Side-chain swaps in a minibinder against a DUF424 family protein

The target is a DUF424 family protein from Thermoprotei.

Target sequence: MYAYVKKYYEGGDVVVLAVCDEEVLGKVLREGEVVLDISKEFFNGFKTHVDDIPYLLEGAVSAVLVGDNVVRKAIEAGYIHPEAVLTVCNVPYAYFVKI

Starting binder sequence: NKLKAKKKAYKKILKYLKKRLLKLVKKMKNKKELEKMVNKLFDKMIKAIEEAKSEKTLNAFGKLFISILKDLIEIVAKNQ

All structures here are computed models of target and binder together, and the binding outcomes are predictions drawn from them, not measurements.

1. The binder's Lys44, in helix 2, rests against target Ile99, and its Phe61, in helix 3, lies on target Val15 and Val16. Is Lys44→Val/Phe61→Ile affinity-enhancing, affinity-reducing or affinity-neutral? Result: Predicted to be strongly affinity-reducing, so the starting design remains the incumbent. The variant cannot be placed reliably on the target. Both replacements are shorter and β-branched, which may cost reach and helix stability, but this round cannot separate their effects.

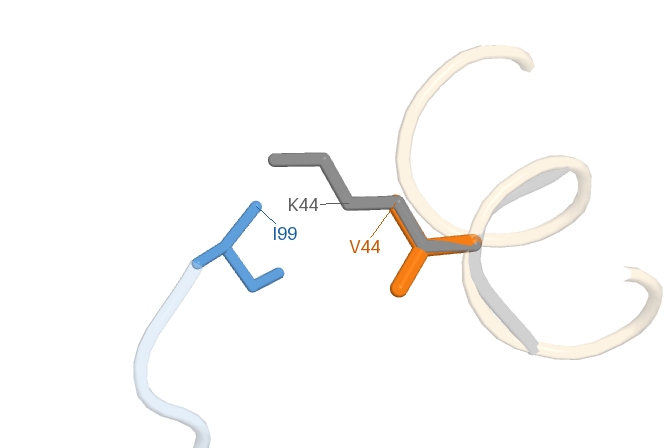
Lys44→Val near target Ile99, with the variant overlaid on the earlier pose, the old side chain gray, the new one orange and the target residue blue. Each close-up shows one of several predicted models, with close polar atoms joined by dashes; only those that persist from model to model count as bonds in the text.

2. Binder Glu74, in helix 3, touches target Glu33, another negative residue. Would you keep Glu74→Arg or drop it? Result: Keep it; predicted binding improves, and this becomes the incumbent. Arg74 settles against target Val34. The swap probably relieves charge repulsion while supplying a long side chain that can lie along a nonpolar neighbor.

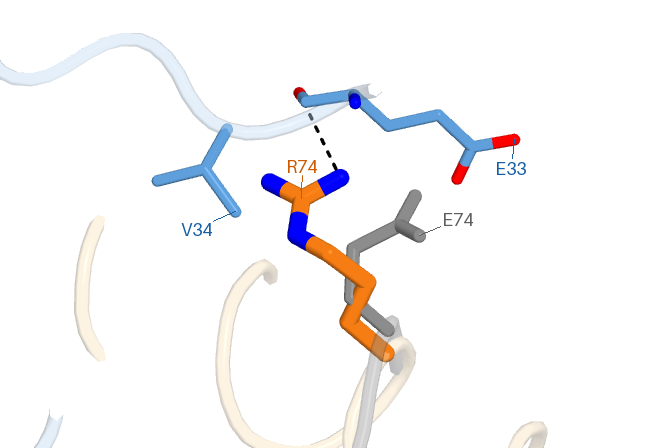
Glu74→Arg with target Glu33 and Val34.

3. Binder Lys26, in helix 1, makes no lasting contact with the target, while Ser67, in helix 3, touches target Tyr95. Does Lys26→Ala/Ser67→Ala improve binding? Result: No, predicted binding stays about the same, and the incumbent stands. Ala67 still meets the tyrosine, and Ala26 remains outside the interface.

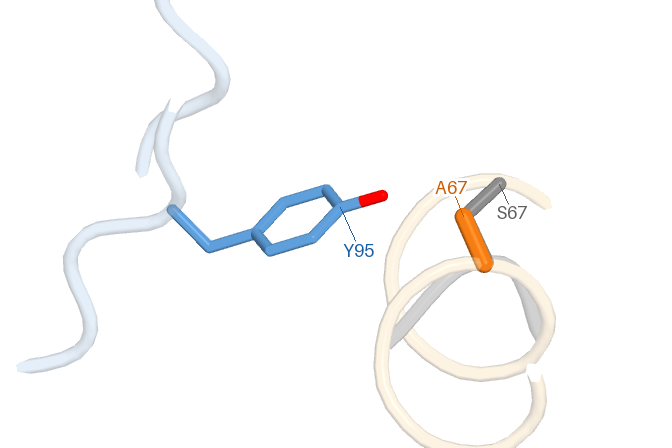
Ser67→Ala beside target Tyr95.

4. In binder helix 3, Ala60 sits against target Tyr8 and Val16, and Arg74 against target Val34. How would you categorize the effect of Ala60→Phe/Arg74→Tyr on affinity? Result: Strongly affinity-reducing in the prediction, so neither swap is kept. No dependable binding arrangement emerges. A phenyl ring may be too large for the space alanine occupies, although losing the arginine could also contribute.

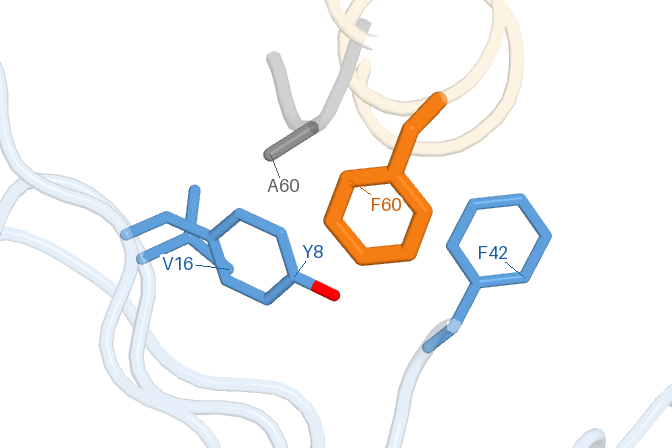
Ala60→Phe among target Tyr8, Val16 and Phe42.

5. Early in helix 3, binder Lys56 leans on target Tyr8 near the like-charged target Lys6, and binder Thr57 hydrogen-bonds to the backbone of target Tyr9. Is Lys56→Gln/Thr57→Gln one to keep or drop? Result: Drop it; predicted binding suffers badly. The model leaves the binder's position uncertain. Glutamine may be too long to reproduce threonine's backbone bond, but neither swap is tested alone.

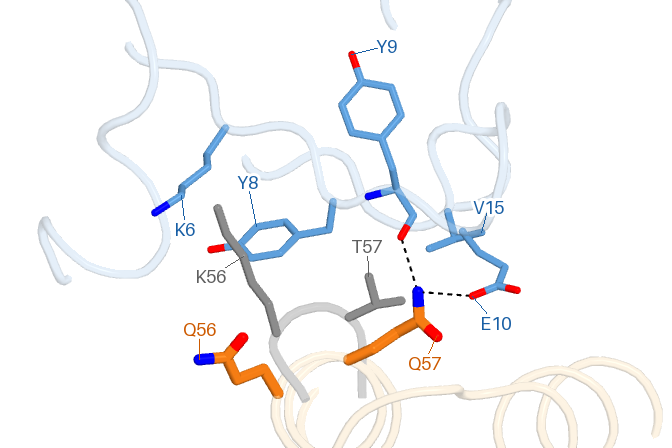
Lys56→Gln/Thr57→Gln with target Lys6, Tyr8, Tyr9, Glu10 and Val15.

6. The incumbent's Ser67 lies against target Tyr95. Does Ser67→Ala by itself make the binder bind better? Result: No, it is predicted to bind worse, and serine stays. Alanine retains the tyrosine contact, so the contacts do not explain the decline. Since the same swap is neutral alongside Lys26→Ala in round 3, any advantage of serine appears to depend on context.

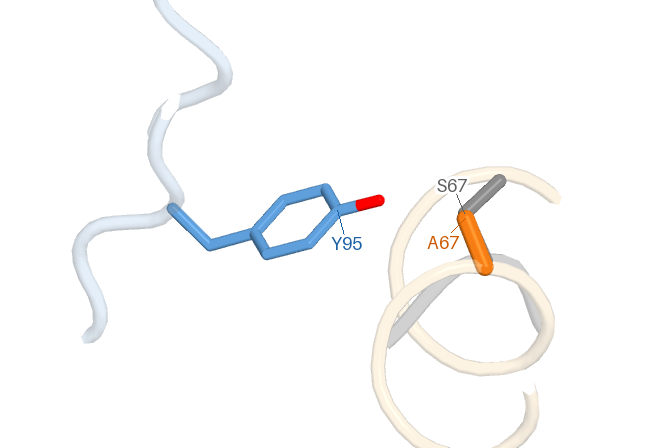
The single swap Ser67→Ala next to target Tyr95.

7. Binder Lys56 touches target Tyr8 and carries its positive charge close to target Lys6. Does Lys56→Trp enhance affinity, reduce it or leave it unchanged? Result: It reduces predicted affinity and is set aside. Trp56 contacts both target residues, but binder Thr57 trades its bond to the target Tyr9 backbone for packing against that residue and a bond to target Glu10. Binder Phe65 also loses touch with target Ile99. The bulky ring may disturb its neighbors enough to outweigh any relief of repulsion.

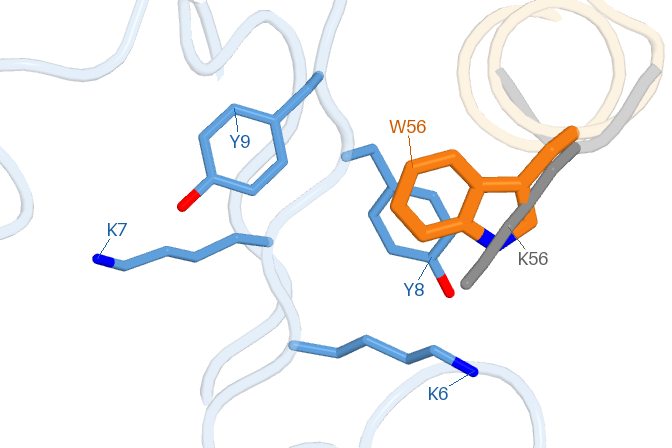
Lys56→Trp with target Lys6, Lys7, Tyr8 and Tyr9.

8. Binder Thr57 bonds to the target Tyr9 backbone. Farther along helix 3, Asp71 nestles among target Leu86, Tyr93 and Tyr95, hydrogen-bonding to both tyrosines. Would you keep or drop Thr57→Arg/Asp71→Ile? Result: Drop it; computed binding falls sharply. No trustworthy complex is obtained. Isoleucine cannot form aspartate's hydrogen bonds, and arginine is much longer than threonine, so either swap or both may remove a polar anchor.

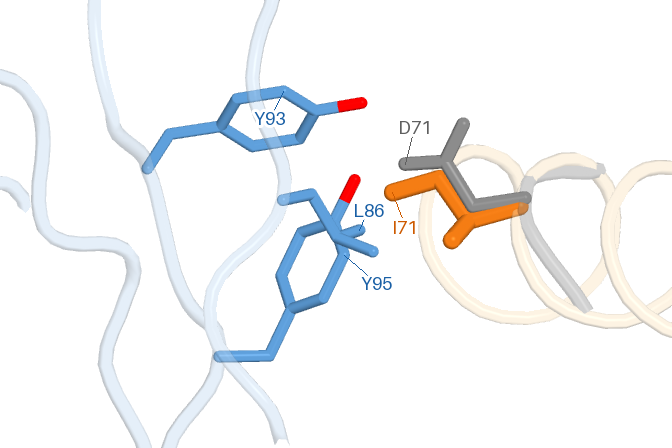
Asp71→Ile overlaid on the earlier pose, with target Leu86, Tyr93 and Tyr95.

9. Binder Ser67 adjoins the aromatic target residue Tyr95. Does Ser67→Tyr strengthen binding? Result: No, predicted binding is far worse, and the incumbent holds. Tyr67 still touches target Tyr95, but binder Lys56 parts from target Tyr8, and binder Phe65 from target Ile99. These scattered losses suggest that the large ring shifts the helix, which would fit the milder outcomes with alanine.

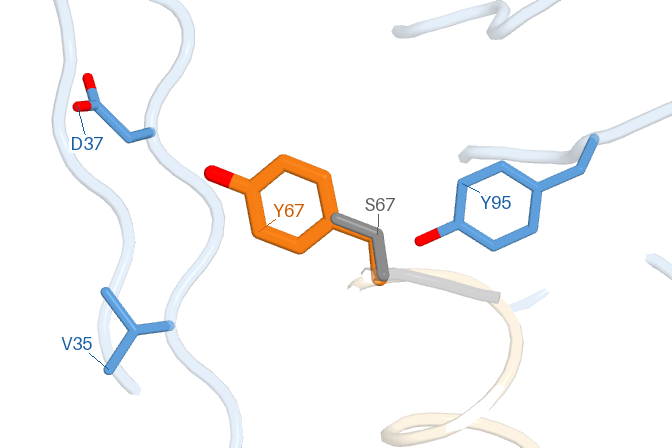
Ser67→Tyr with target Val35, Asp37 and Tyr95.

10. In the incumbent, binder Lys44 both contacts target Ile99 and hydrogen-bonds to its backbone. Is Lys44→Ala affinity-enhancing, affinity-reducing or affinity-neutral? Result: Predicted to be strongly affinity-reducing, so lysine stays. Ala44 has no steady hold on the target, and binder Phe65 also leaves Ile99. Lysine's length and amino group probably secure the end of the target chain. Valine offers neither, which may account for part of round 1.

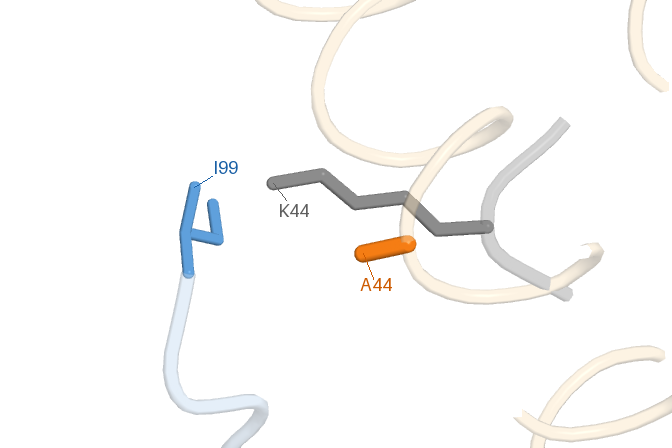
Lys44→Ala beside target Ile99.

11. In binder helix 3, Asn59 has no persistent target contact, and Phe61 covers target Val15 and Val16. Should Asn59→Phe/Phe61→Gln be kept or dropped? Result: Keep it; modeled binding improves, giving a new incumbent. Phe59 grazes target Phe42, and Gln61 retains both valine contacts, so these do not require an aromatic ring. Binder Phe65 loses target Ile99 here too, suggesting that this contact is dispensable. The contacts do not clearly explain the gain, and neither swap can take sole credit.

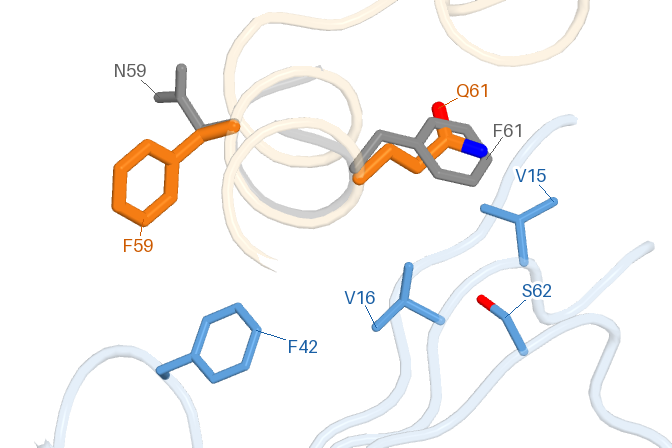
Asn59→Phe/Phe61→Gln with target Val15, Val16, Phe42 and Ser62.

12. The binder's own Lys6, in helix 1, has no regular target partner, and its loop residue Ser54 just brushes target Glu10. Does Lys6→Ala/Ser54→Arg improve binding? Result: Yes, predicted binding goes up, and both swaps enter the incumbent. Ala6 stays out of contact, while Arg54 lightly touches target Tyr9, Glu10 and Gly11. Binder Thr57 gains packing against target Tyr9, and binder Lys56 loses it against target Tyr8. A positive charge near the glutamate plausibly helps, though the arginine swap is not isolated.

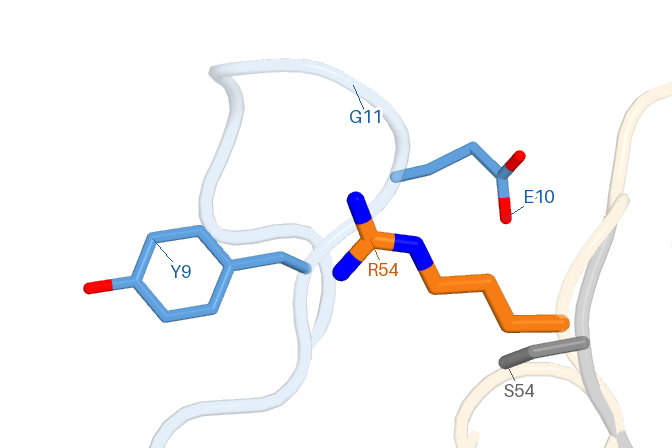
Ser54→Arg with target Tyr9, Glu10 and Gly11.

13. Binder Glu51, in helix 2, makes only glancing contact with target Glu10. How would you classify the effect of Glu51→Gln on affinity? Result: Affinity-neutral in the prediction, leaving the incumbent in place. Gln51 makes the same faint contact. The two acids are probably too loosely associated for removing one charge to matter.

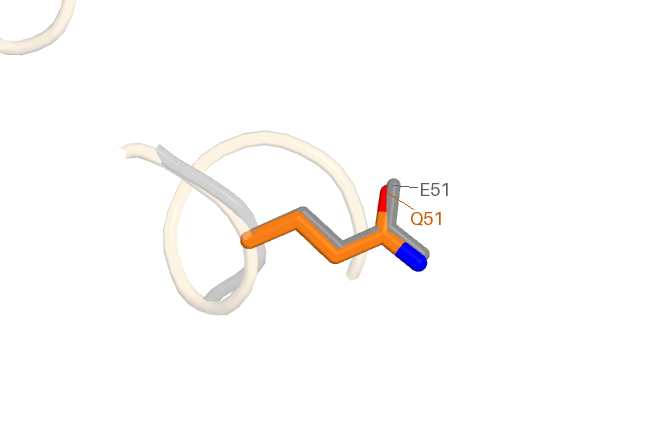
Glu51→Gln, with no target residue near enough to be drawn.

14. Binder Ala48, in helix 2, has no sustained contact with the target. Would you keep Ala48→Leu or drop it? Result: Keep it; computed binding improves, and the variant becomes the incumbent. Leu48 reaches target Val61. Binder Leu41 now also meets target Val97 and Ile99, and binder Leu64 meets target Ser62. The larger nonpolar side chain likely fills a gap and helps seat helix 2 against the target.

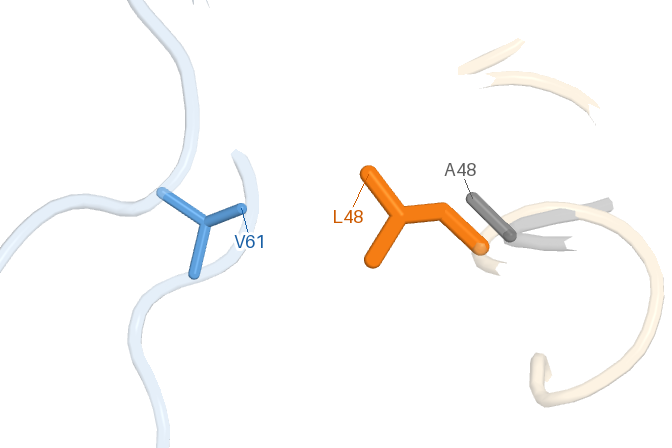
Ala48→Leu beside target Val61.

15. Binder Leu41, in helix 2, lies against target Val97 and Ile99. Does Leu41→Ile make the binder bind better? Result: No, predicted binding stays about the same, and leucine remains. Ile41 only skims Ile99, and binder Lys44 loses a hydrogen bond that it makes in the incumbent to the target Lys98 backbone. The exact contacts along this edge seem to have some latitude.

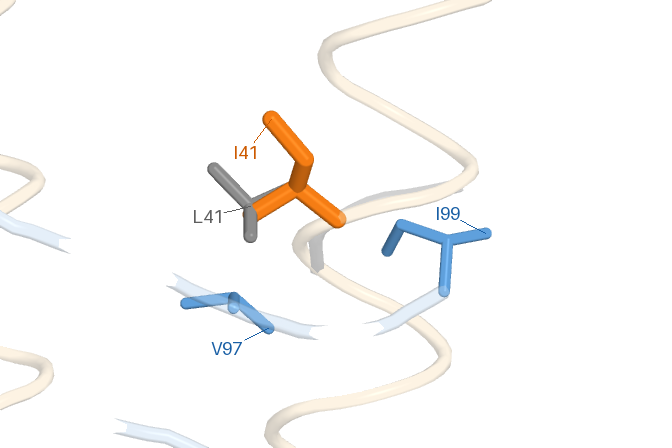
Leu41→Ile with target Val97 and Ile99.

16. Binder Arg74 rests on target Val34. Is Arg74→Lys affinity-enhancing, affinity-reducing or affinity-neutral? Result: Predicted to be affinity-reducing, so arginine is retained. Lys74 contacts target Glu33 instead and hydrogen-bonds to its backbone. Since arginine outperforms both glutamate and lysine, positive charge alone seems insufficient, and its reach to Val34 may be worth more than the new bond.

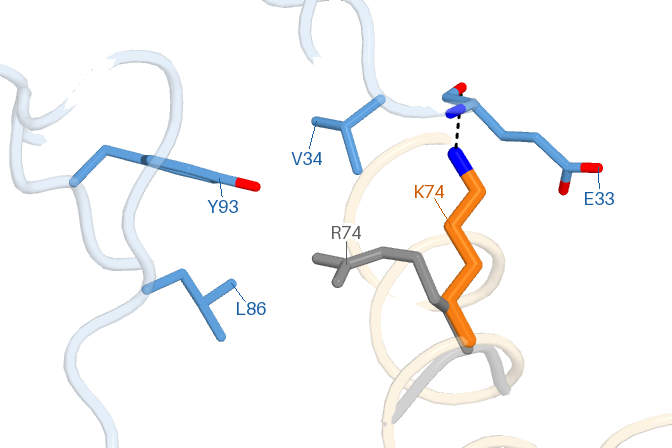
Arg74→Lys with target Glu33, Val34, Leu86 and Tyr93.

17. Binder Ile68, in helix 3, touches target Tyr95. Is Ile68→Leu one to keep or drop? Result: Either way; predicted binding hardly shifts, and the incumbent stays. Leu68 preserves the contact. Binder Asp71 gains packing with target Tyr93, while binder Lys40 loses target Ile99 and binder Leu64 loses target Val16. Two nonpolar side chains of equal size apparently serve about equally well here.

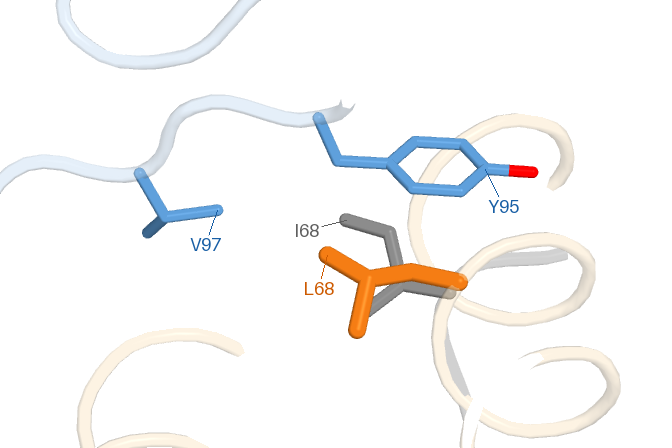
Ile68→Leu with target Tyr95 and Val97.

18. Binder Lys18, in helix 1, has no stable target contact, while loop residue Lys53 touches target Glu10 and bonds to it through the binder backbone. Does Lys18→His/Lys53→Thr improve binding? Result: No, modeled binding is about the same, and neither swap is adopted. His18 remains out of contact. Thr53 keeps both interactions and adds a side-chain hydrogen bond to Glu10, while binder Lys44 loses its bond to the target Lys98 backbone. Position 53 may be tolerant because its backbone does much of the work.

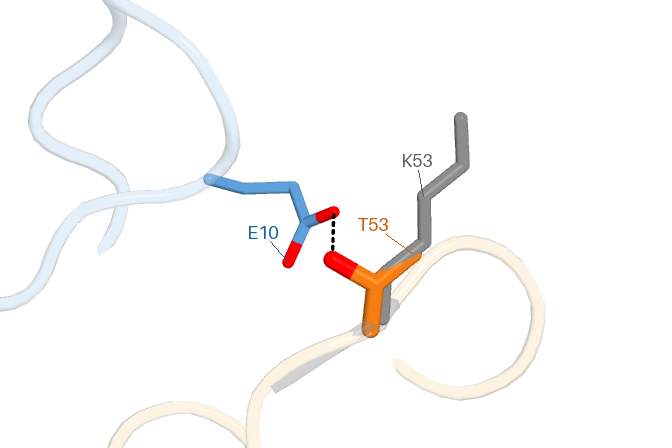
Lys53→Thr beside target Glu10.

The best design is the incumbent from round 14, which carries Lys6→Ala/Ala48→Leu/Ser54→Arg/Asn59→Phe/Phe61→Gln/Glu74→Arg. It is predicted to bind far better than the starting design, and its interface is modeled with confidence.

Final binder sequence: NKLKAAKKAYKKILKYLKKRLLKLVKKMKNKKELEKMVNKLFDKMIKLIEEAKREKTLFAQGKLFISILKDLIRIVAKNQ

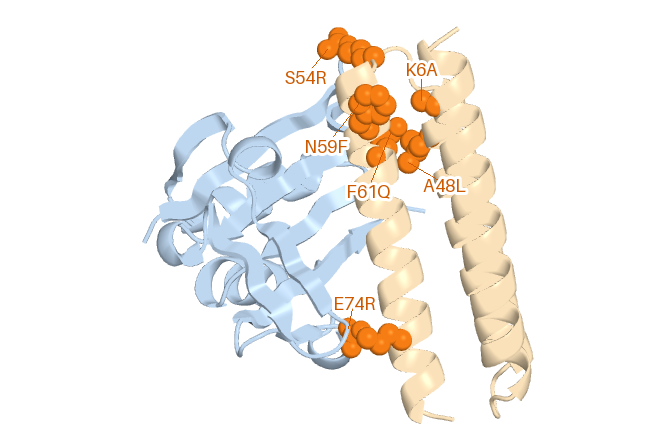
The whole final complex, with the target pale blue, the binder pale orange and side chains that differ from the start as orange spheres.

The predictions favor a binder whose helix 3 lays nonpolar side chains across the target's valines and aromatic rings. Binder Leu64 sits centrally, against target Val16, Ser62, Ala63, Val64 and Tyr95. Binder position 68 accepts isoleucine or leucine, and glutamine serves at 61. Position 67 favors a small residue, preferably serine, and 60 probably needs to stay small too. At 74, arginine is preferred to glutamate or lysine.

Hydrogen bonds flank this core, from binder Thr57 to the target Tyr9 backbone and from binder Asp71 to target Tyr93 and Tyr95. Both look worth preserving, although the evidence, like that for Ala60, Arg54, Phe59 and Gln61, comes from paired swaps. On binder helix 2, the predictions favor leucine at 48 to reach target Val61, and the long hydrogen-bond donor lysine at 44 beside target Lys98 and Ile99.

The models argue against shortening binder Lys44, putting large rings at 56, 67 and probably 60, or placing an acid beside target Glu33.